The target was the UPF0310 protein Mflv_0785 from Mycolicibacterium gilvum.

Target sequence: MTNWINTVSRDHVERGVRGRFTQANHGKPHMLRKMARGDWIVFYSPKTEHPNGAPLQAFTAIGQVADDEPYQVEITGDFQPWRRNVDFLESVETPIRPLIDSLDFIEDKSRWGYKFRFGVFRIDDHDLDVIRSAMAVDLCA

Starting nanobody, numbered sequentially along the chain: EVQLVESGGGVVQPGGSLRLSCVASRIITSNGMYAWYRQTPGNQRDWLATILRFGRTHYADSVKGRFTVSRDNAKNTVYLQMNSLRPEDTALYYCRDLIGDYWGQGTLVTVSS

Backbone model:
């Protein structure tokens, strides 16, 4: 099982939550192909809207990959993004700044936002647990 | 606005133990999130331990197994139990409220023989 961060503006996250899906890398499939059913995916939103939203800098959603492979949809003739289905959990939108020091994937705290430039990347189980706990995800066992 | 007051610092010999307290001016609940940091002169504050929602805890590798963060909601207090103290644990120790991003004033711990 692999844990992922996907960097997406809040408005696009909200669409994905309503539709039970995610996109990555402006609709490209290559990172989505690396995801397996049951993988955790955390959504980080630098802004409220793309491209001209206000700064947000918060984790805005979390879920688990709910399918075995990406599928392509047609939004317009010019935009045919690839998606994965996601089972979203109830969560609390959580600013990243208080968590920066406890997150292993943040290697240089003075440049904490650097990794998000890659769009989609893996995180370890420690980082998932920090984020999931901060977002108030209740994992009844 | 939350005020945080650390206490329990002092001088202790290597191998000793101390319990630090952080008292909050507002009621502490299971949904509160707090962290402990320490700072030596000329250096940035180092993260040590975090207690998150529902009591989930995380520790820096340098203190894992020696330090334990906990809280007592009835007393509005977060604790840091420090065992097996070493001279390198000498520092000013801070409590931080992670939701409101408030810091305490610090309590000094000195570990020396």
């Amino acid at each position: 099982m692999t844990n992922w961060i996907n960097t997406v503006s809040r408005d696009h996250v909200e669409r994905g939550v309503r539709g039970r899906f995610t996109q990555a890398n402006h609709g490209k499939p290559h990172m989505l192909r690396k995801m397996a059913r049951g993988d955790w995916i955390v959504f980080y939103s630098p802004k409220t809207e793309h491209p001209n939203g206000a700064p947000l800098q918060a984790f805005t959603a979390i879920g688990q990959v709910a399918d075995d492979e990406p599928y392509q949809v047609e939004i317009t003739g010019d935009f045919q993004p690839w998606r994965r289905n996601v089972d979203f959990l109830e969560s609390v939108e959580t600013p990243i700044r208080p968590l920066i020091d406890s997150l292993d994937f943040i290697e240089d705290k003075s440049r904490w936002g650097y990794k998000f430039r890659f769009g989609v990347f893996r995180i370890d189980d420690h980082d998932l647990d920090v984020i999931r706990s901060a977002m108030a995800v209740d994992l009844c066992a | 606005e939350v005020q945080l007051v650390e206490s329990g610092g002092g001088v202790v010999q290597p191998g000793g133990s101390l319990r630090l307290s952080c008292v909050a001016s507002r009621i502490i609940t299971s949904n509160g999130m707090y962290a402990w940091y320490r700072q030596t002169p000329g250096n940035q504050r180092d993260w040590l331990a975090t207690i998150l929602r529902f009591g989930r805890t995380h520790y820096a590798d340098s203190v894992k197994g020696r330090f334990t963060v906990s809280r007592d909601n009835a007393k509005n207090t977060v604790y840091l139990q420090m065992n097996s103290l070493r001279p390198e644990d000498t520092a000013l120790y801070y409590c931080r409220d992670l939701i409101g991003d408030y810091w305490g004033q610090g309590t000094l711990v000195t570990v020396s023989s």

Every structure and binding effect described here was predicted by computer, and none was measured.

## Mutant 1: N31L

We began with N31L, and its predicted effect was essentially neutral. Neither asparagine nor leucine at this CDR1 position kept a steady hold on the target. The starting design remained the running best.

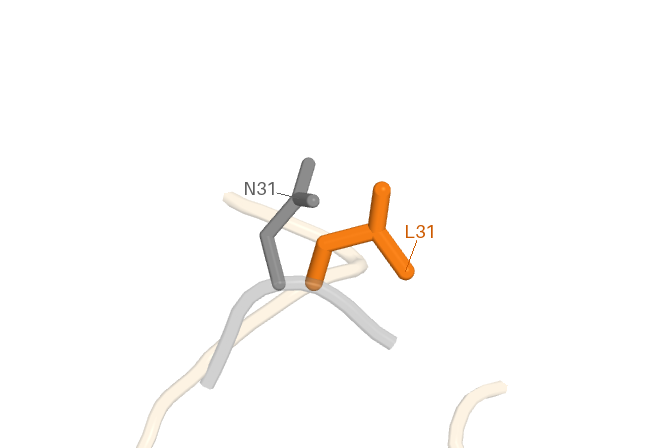
N31L is shown with no target residue near enough to draw; in close-ups, old side chains are gray, new ones orange and target residues blue. Only one of the repeated predictions is pictured each time, with dashes for its possible hydrogen bonds; the discussion ignores those that don't recur across predictions.

## Mutant 2: F54L+H58K

F54L+H58K, both in CDR2, was expected to help a great deal. H58 had touched the target's H126, D129 and V130, hydrogen bonding to D129. Lysine stayed against H126 and formed a salt bridge with the target's loop residue D104, while L54 gave up phenylalanine's contact with the target's A136.

The pose shifted too: the binder's T50 gained a hydrogen bond to the target's S102, and its R53 lost one to the A134 backbone. Pairing opposite charges is an appealing explanation, but neither substitution was tested alone. Both entered the running best.

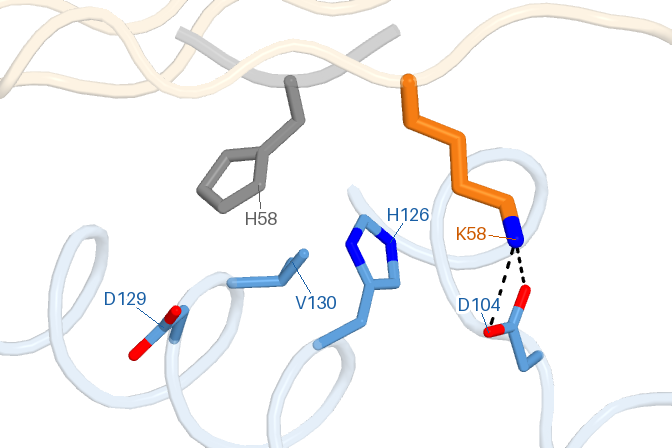
H58K is shown with target residues D104, H126, D129 and V130.

## Mutant 3: M33Y+R53A

M33Y+R53A was far less likely to bind, by the model, and could not be placed reliably on the target. In CDR1, M33 had rested against the target's helical V130, S133 and A134. In CDR2, R53 had hydrogen bonded to the target's S133 backbone and paired with D138. Tyrosine may have been too bulky, or alanine too short. We kept neither.

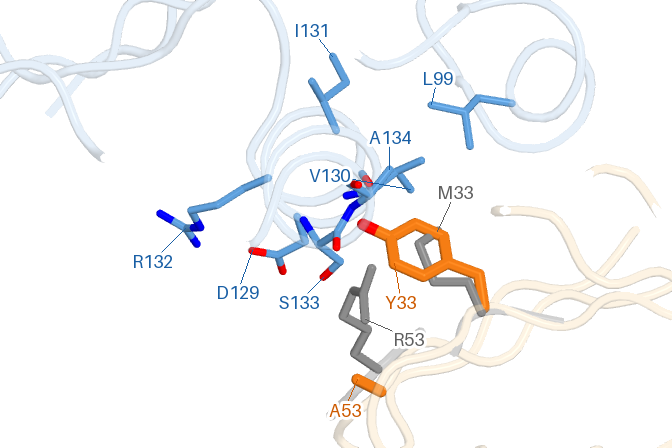
M33Y+R53A is laid onto the earlier pose, near target residues V130, S133 and A134.

## Mutant 4: R53W

For R53W, the predicted effect was negative. Tryptophan made no lasting contact, so the hydrogen bond to the target's S133 and the salt bridge with D138 disappeared. New contacts from the binder's R56 and K58 did not compensate. Arginine stayed, its flexible reach and polar tip apparently suiting this spot better than a rigid ring.

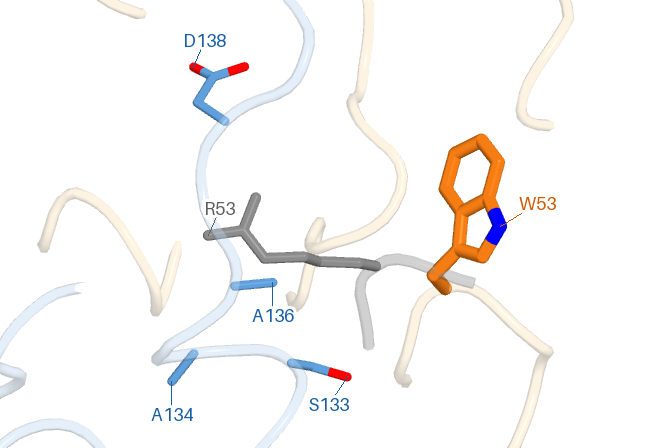
R53W is shown with target residues S133, A134, A136 and D138.

## Mutant 5: L52I

L52I was expected to hurt. Yet both side chains at this CDR2 position lay against the target's D129 and V130, so the contacts did not explain it. Isoleucine branches closer to the backbone, which might fit less comfortably beside a helix. Leucine stayed.

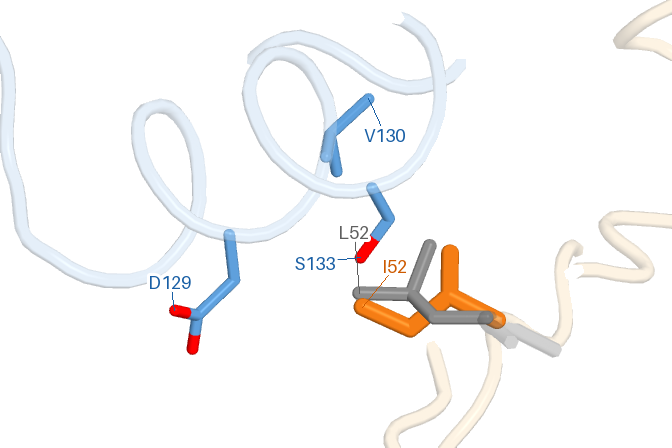
L52I is shown with target residues D129, V130 and S133.

## Mutant 6: M33T+L98K

With M33T+L98K, the predicted effect was strongly negative, and no dependable pose emerged. Threonine shortened the side chain that had covered the target's V130, S133 and A134. Lysine put a charge in CDR3 where leucine had met the target's P98. Either could have spoiled a nonpolar contact, and both were dropped.

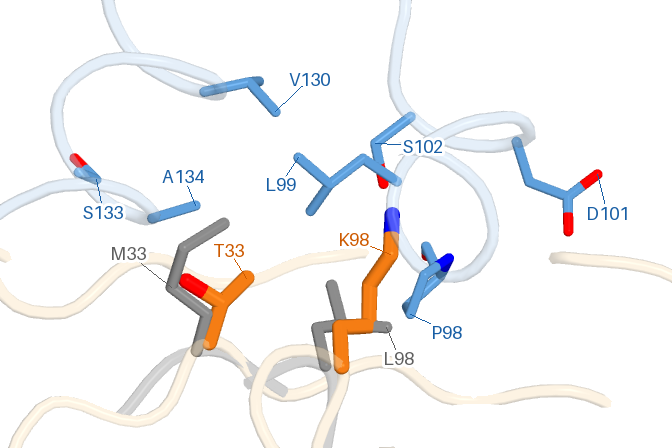
M33T+L98K is laid onto the earlier pose, near target residues P98, V130, S133 and A134.

## Mutant 7: I99V+D101M

I99V+D101M, both in CDR3, made the nanobody much less likely to bind, by the model, leaving its position uncertain. The binder's I99 had touched the target's A134, and the binder's D101 had touched the target's P98. Valine has less reach, and methionine removes a charge, but we could not separate their effects. The running best stood.

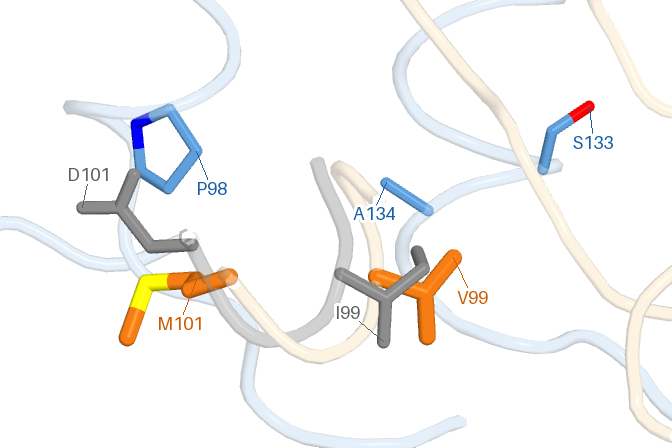
I99V+D101M is shown with target residues P98, S133 and A134.

## Mutant 8: L52H+R96L

L52H+R96L was expected to hurt badly, and the model settled on no trustworthy arrangement. Histidine brought a polar ring to where leucine had met the target's D129 and V130. In CDR3, R96 had leaned on the target's P98 and, in the starting design, paired with the target's D101, something leucine cannot do. Either loss might have mattered, and neither substitution was kept.

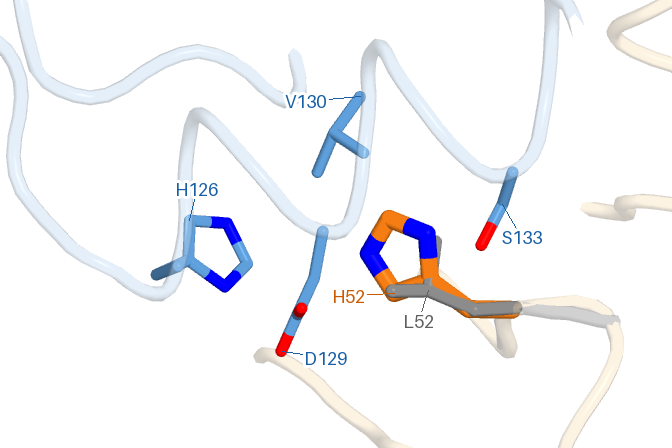
L52H is laid onto the earlier pose, near target residues H126, D129, V130 and S133.

## Mutant 9: K58Y+L98Y

The predicted effect of K58Y+L98Y was sharply negative, with no reliable pose to inspect. Tyrosine at 58 could not reproduce lysine's salt bridge with the target's D104, and tyrosine at 98 added bulk where leucine had met the target's P98. Without knowing which mattered more, we left both behind.

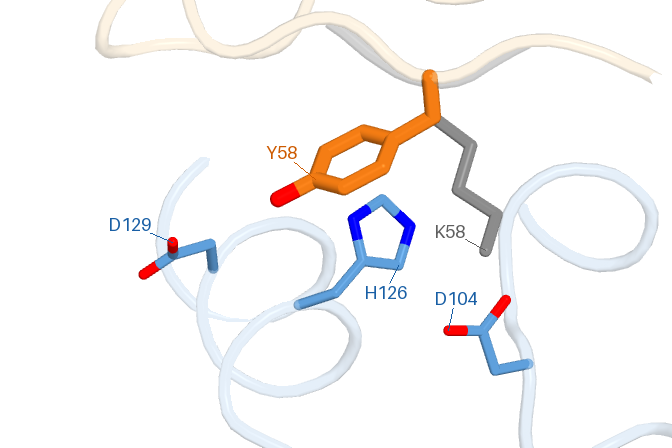
K58Y is laid onto the earlier pose, near target residues D104, H126 and D129.

## Mutant 10: L98P

L98P was far less likely to bind, by the model, and its placement was unresolved. This time the binder's position 98 changed alone. Proline lacks the reach that had brought leucine to the target's P98, and it constrains the backbone, so it may also have reshaped CDR3. Leucine was retained.

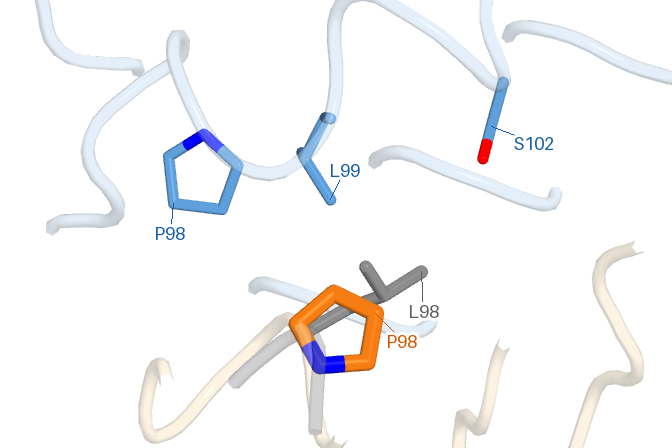
The binder's L98P is shown with target residues P98, L99 and S102.

## Mutant 11: T50Y

T50Y, in CDR2, was expected to help substantially. Threonine had touched and hydrogen bonded to the target's S102. Tyrosine gave up that bond but kept the contact and also reached the target's V130, plausibly filling space between two helical stretches.

Around it, the binder's framework W47 gained a hydrogen bond to S102, its L54 met the target's D138, and its R96 regained the salt bridge with the target's D101. One substitution thus seemed to improve the fit in several places. This became the running best.

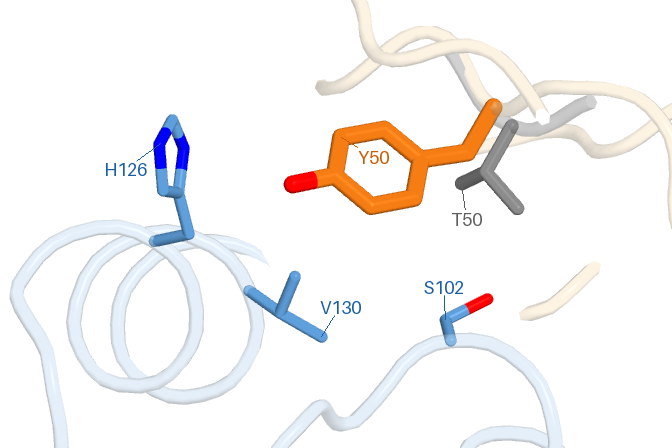
T50Y is shown with target residues S102, H126 and V130.

## Mutant 12: L52F+R53L

For L52F+R53L, the predicted effect was heavily negative, and no convincing complex formed. L52 had been nestled against the target's D129, V130 and S133, where phenylalanine might be crowded. R53 had touched the target's S133 and L139, and leucine's side chain could not supply a hydrogen bond to the S133 backbone. We discarded the pair.

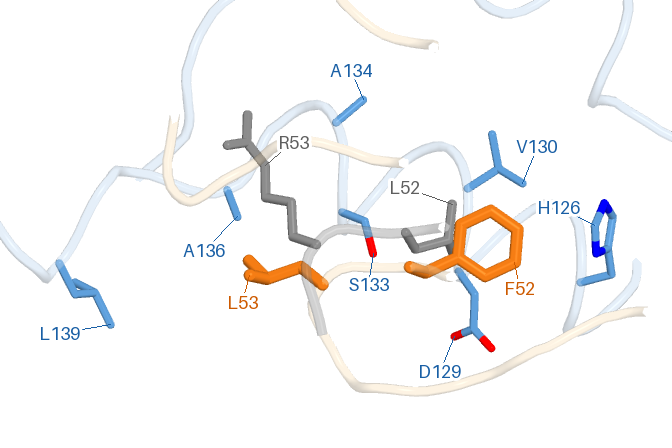
L52F+R53L is shown with target residues including D129, V130, S133 and L139.

## Mutant 13: N31L+L54M

N31L+L54M was more likely to bind, by the model. The binder's position 31, previously out of steady contact, now grazed the target's L139. M54 only brushed D138 and L139, whereas L54 had rested against D138.

A little nonpolar cover for L139 may have been useful, though such faint contacts explain little. N31L had been neutral earlier, but in a different design, so we could not credit L54M alone. Both joined the running best.

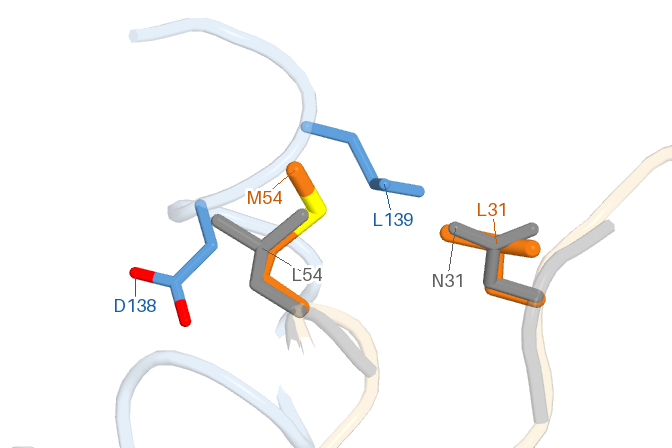
N31L+L54M is shown with target residues D138 and L139.

## Mutant 14: Y50M+R53Y

Y50M+R53Y was expected to hurt severely, and the nanobody's position became uncertain. Methionine removed the ring that had spanned the target's S102 and V130. Tyrosine displaced an arginine that now hydrogen bonded to the target's backbone at S133 and A134. Either could have been responsible, and the running best was unchanged.

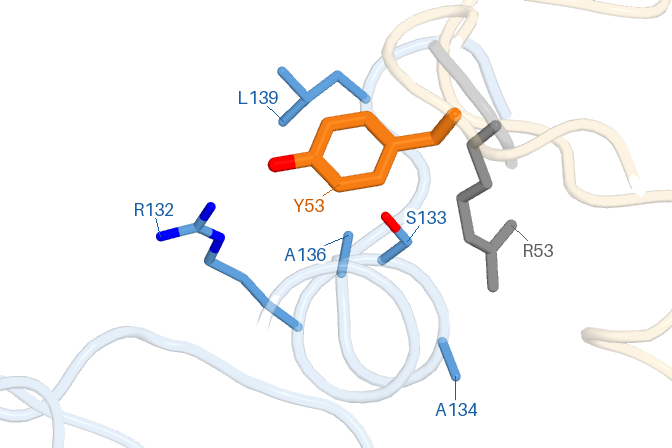
R53Y is shown with target residues R132, S133, A134, A136 and L139.

## Mutant 15: L52I

L52I, tried on the current running best, had a strongly negative predicted effect. Isoleucine touched the same target residues as leucine, D129, V130 and S133, but the binder's neighboring R53 lost its hydrogen bond to the target's A134 backbone. Taken with the earlier attempt, this suggested that side-chain shape mattered here even when the contact partners held. Leucine stayed again.

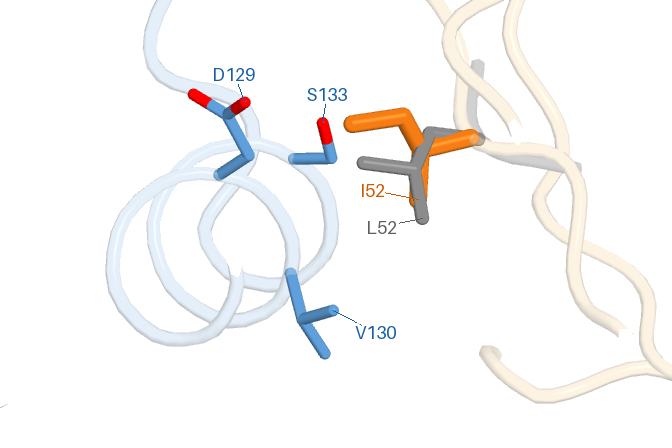
L52I is shown with target residues D129, V130 and S133.

## Mutant 16: Y50G

Y50G left the nanobody much less likely to bind, by the model, and without a dependable pose. Glycine has no side chain to lay against the target's S102 and V130, so it probably opened a gap, and it may have loosened the backbone. We kept tyrosine.

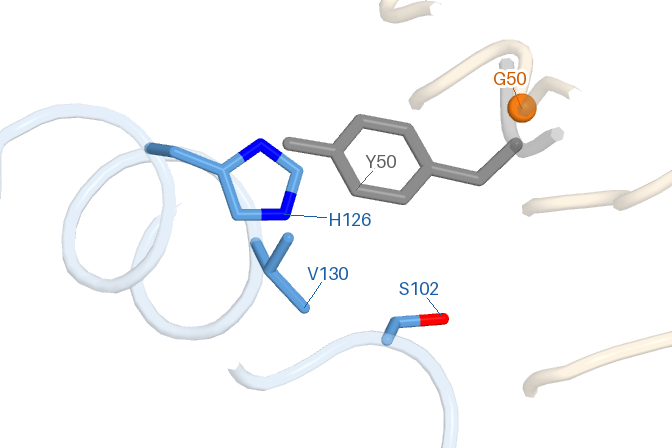
Y50G is shown with target residues S102, H126 and V130.

## Mutant 17: D101Y

D101Y, in the binder's CDR3, was expected to hurt greatly, and no clear pose was found. Aspartate had simply rested against the target's P98, a contact too modest to explain so large an effect. Its small size or its charge may have supported the loop's shape, and it was retained.

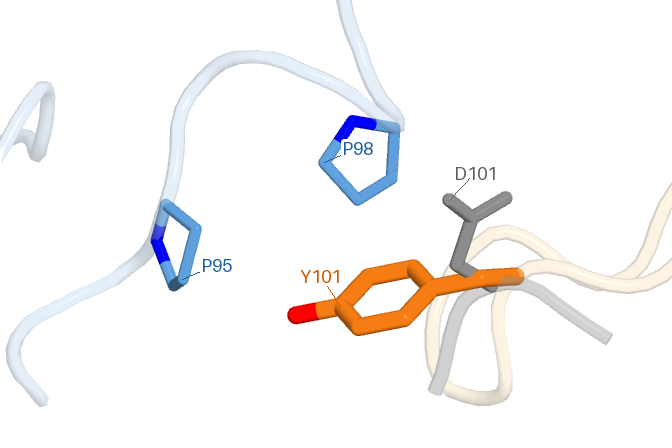
The binder's D101Y is shown with target residues P95 and P98.

## Mutant 18: Y50F+D101G

For Y50F+D101G, the predicted effect was strongly negative, with no reliable placement. Phenylalanine kept the ring that had met the target's S102 and V130 but lacked the hydroxyl, while glycine removed the side chain beside the target's P98. Every other mutant that replaced the binder's D101 had also fared poorly, so this did not show that the hydroxyl was needed. Neither substitution was kept.

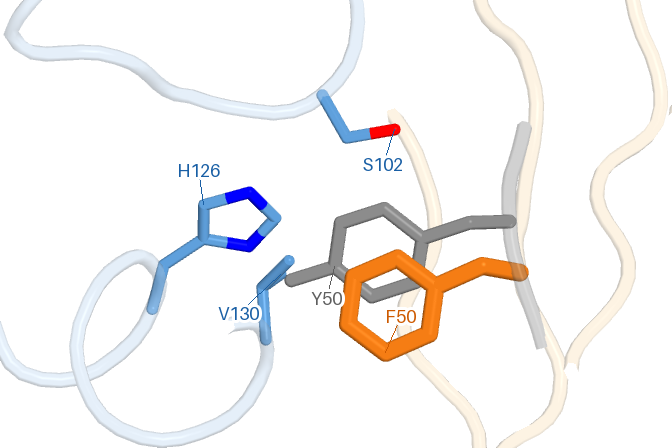
Y50F is shown with target residues S102, H126 and V130.

## What the predictions favored

The overall best was mutant 13, carrying N31L+T50Y+F54M+H58K relative to the start. Its interface was confidently modelled, and it was far more likely to bind, by the model, than the starting nanobody.

Final sequence: EVQLVESGGGVVQPGGSLRLSCVASRIITSLGMYAWYRQTPGNQRDWLAYILRMGRTKYADSVKGRFTVSRDNAKNTVYLQMNSLRPEDTALYYCRDLIGDYWGQGTLVTVSS

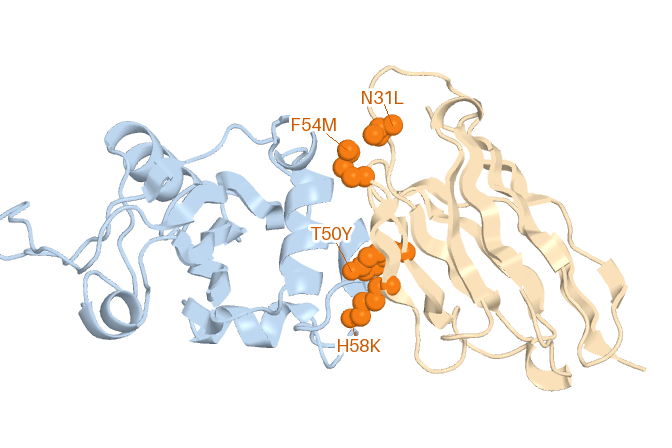
The whole final complex shows the target in pale blue, the binder in pale orange and side chains that differ from the start as orange spheres.

Against this target, the predictions favored close-fitting cover for the helical surface: tyrosine at binder position 50 across S102 and V130, leucine at 52 against D129, V130 and S133, and M33 and I99 near A134. Binder L31 and M54 contributed only light contacts near the target's L139.

They also favored positive side chains facing the target's acids, with binder R56 at D129, K58 at D104 and R96 at D101. The binder's R53 hydrogen bonded to the target's backbone at S133 and A134, and its framework Y37 and W47, never varied, bonded to the target's D101 and S102.

The clearest things to avoid, each tested alone, were glycine at binder position 50, isoleucine at 52, tryptophan at 53, proline at 98 and tyrosine at 101. Changes at 33, 96 and 99 fared poorly only in pairs, so the case for preserving those residues was less certain.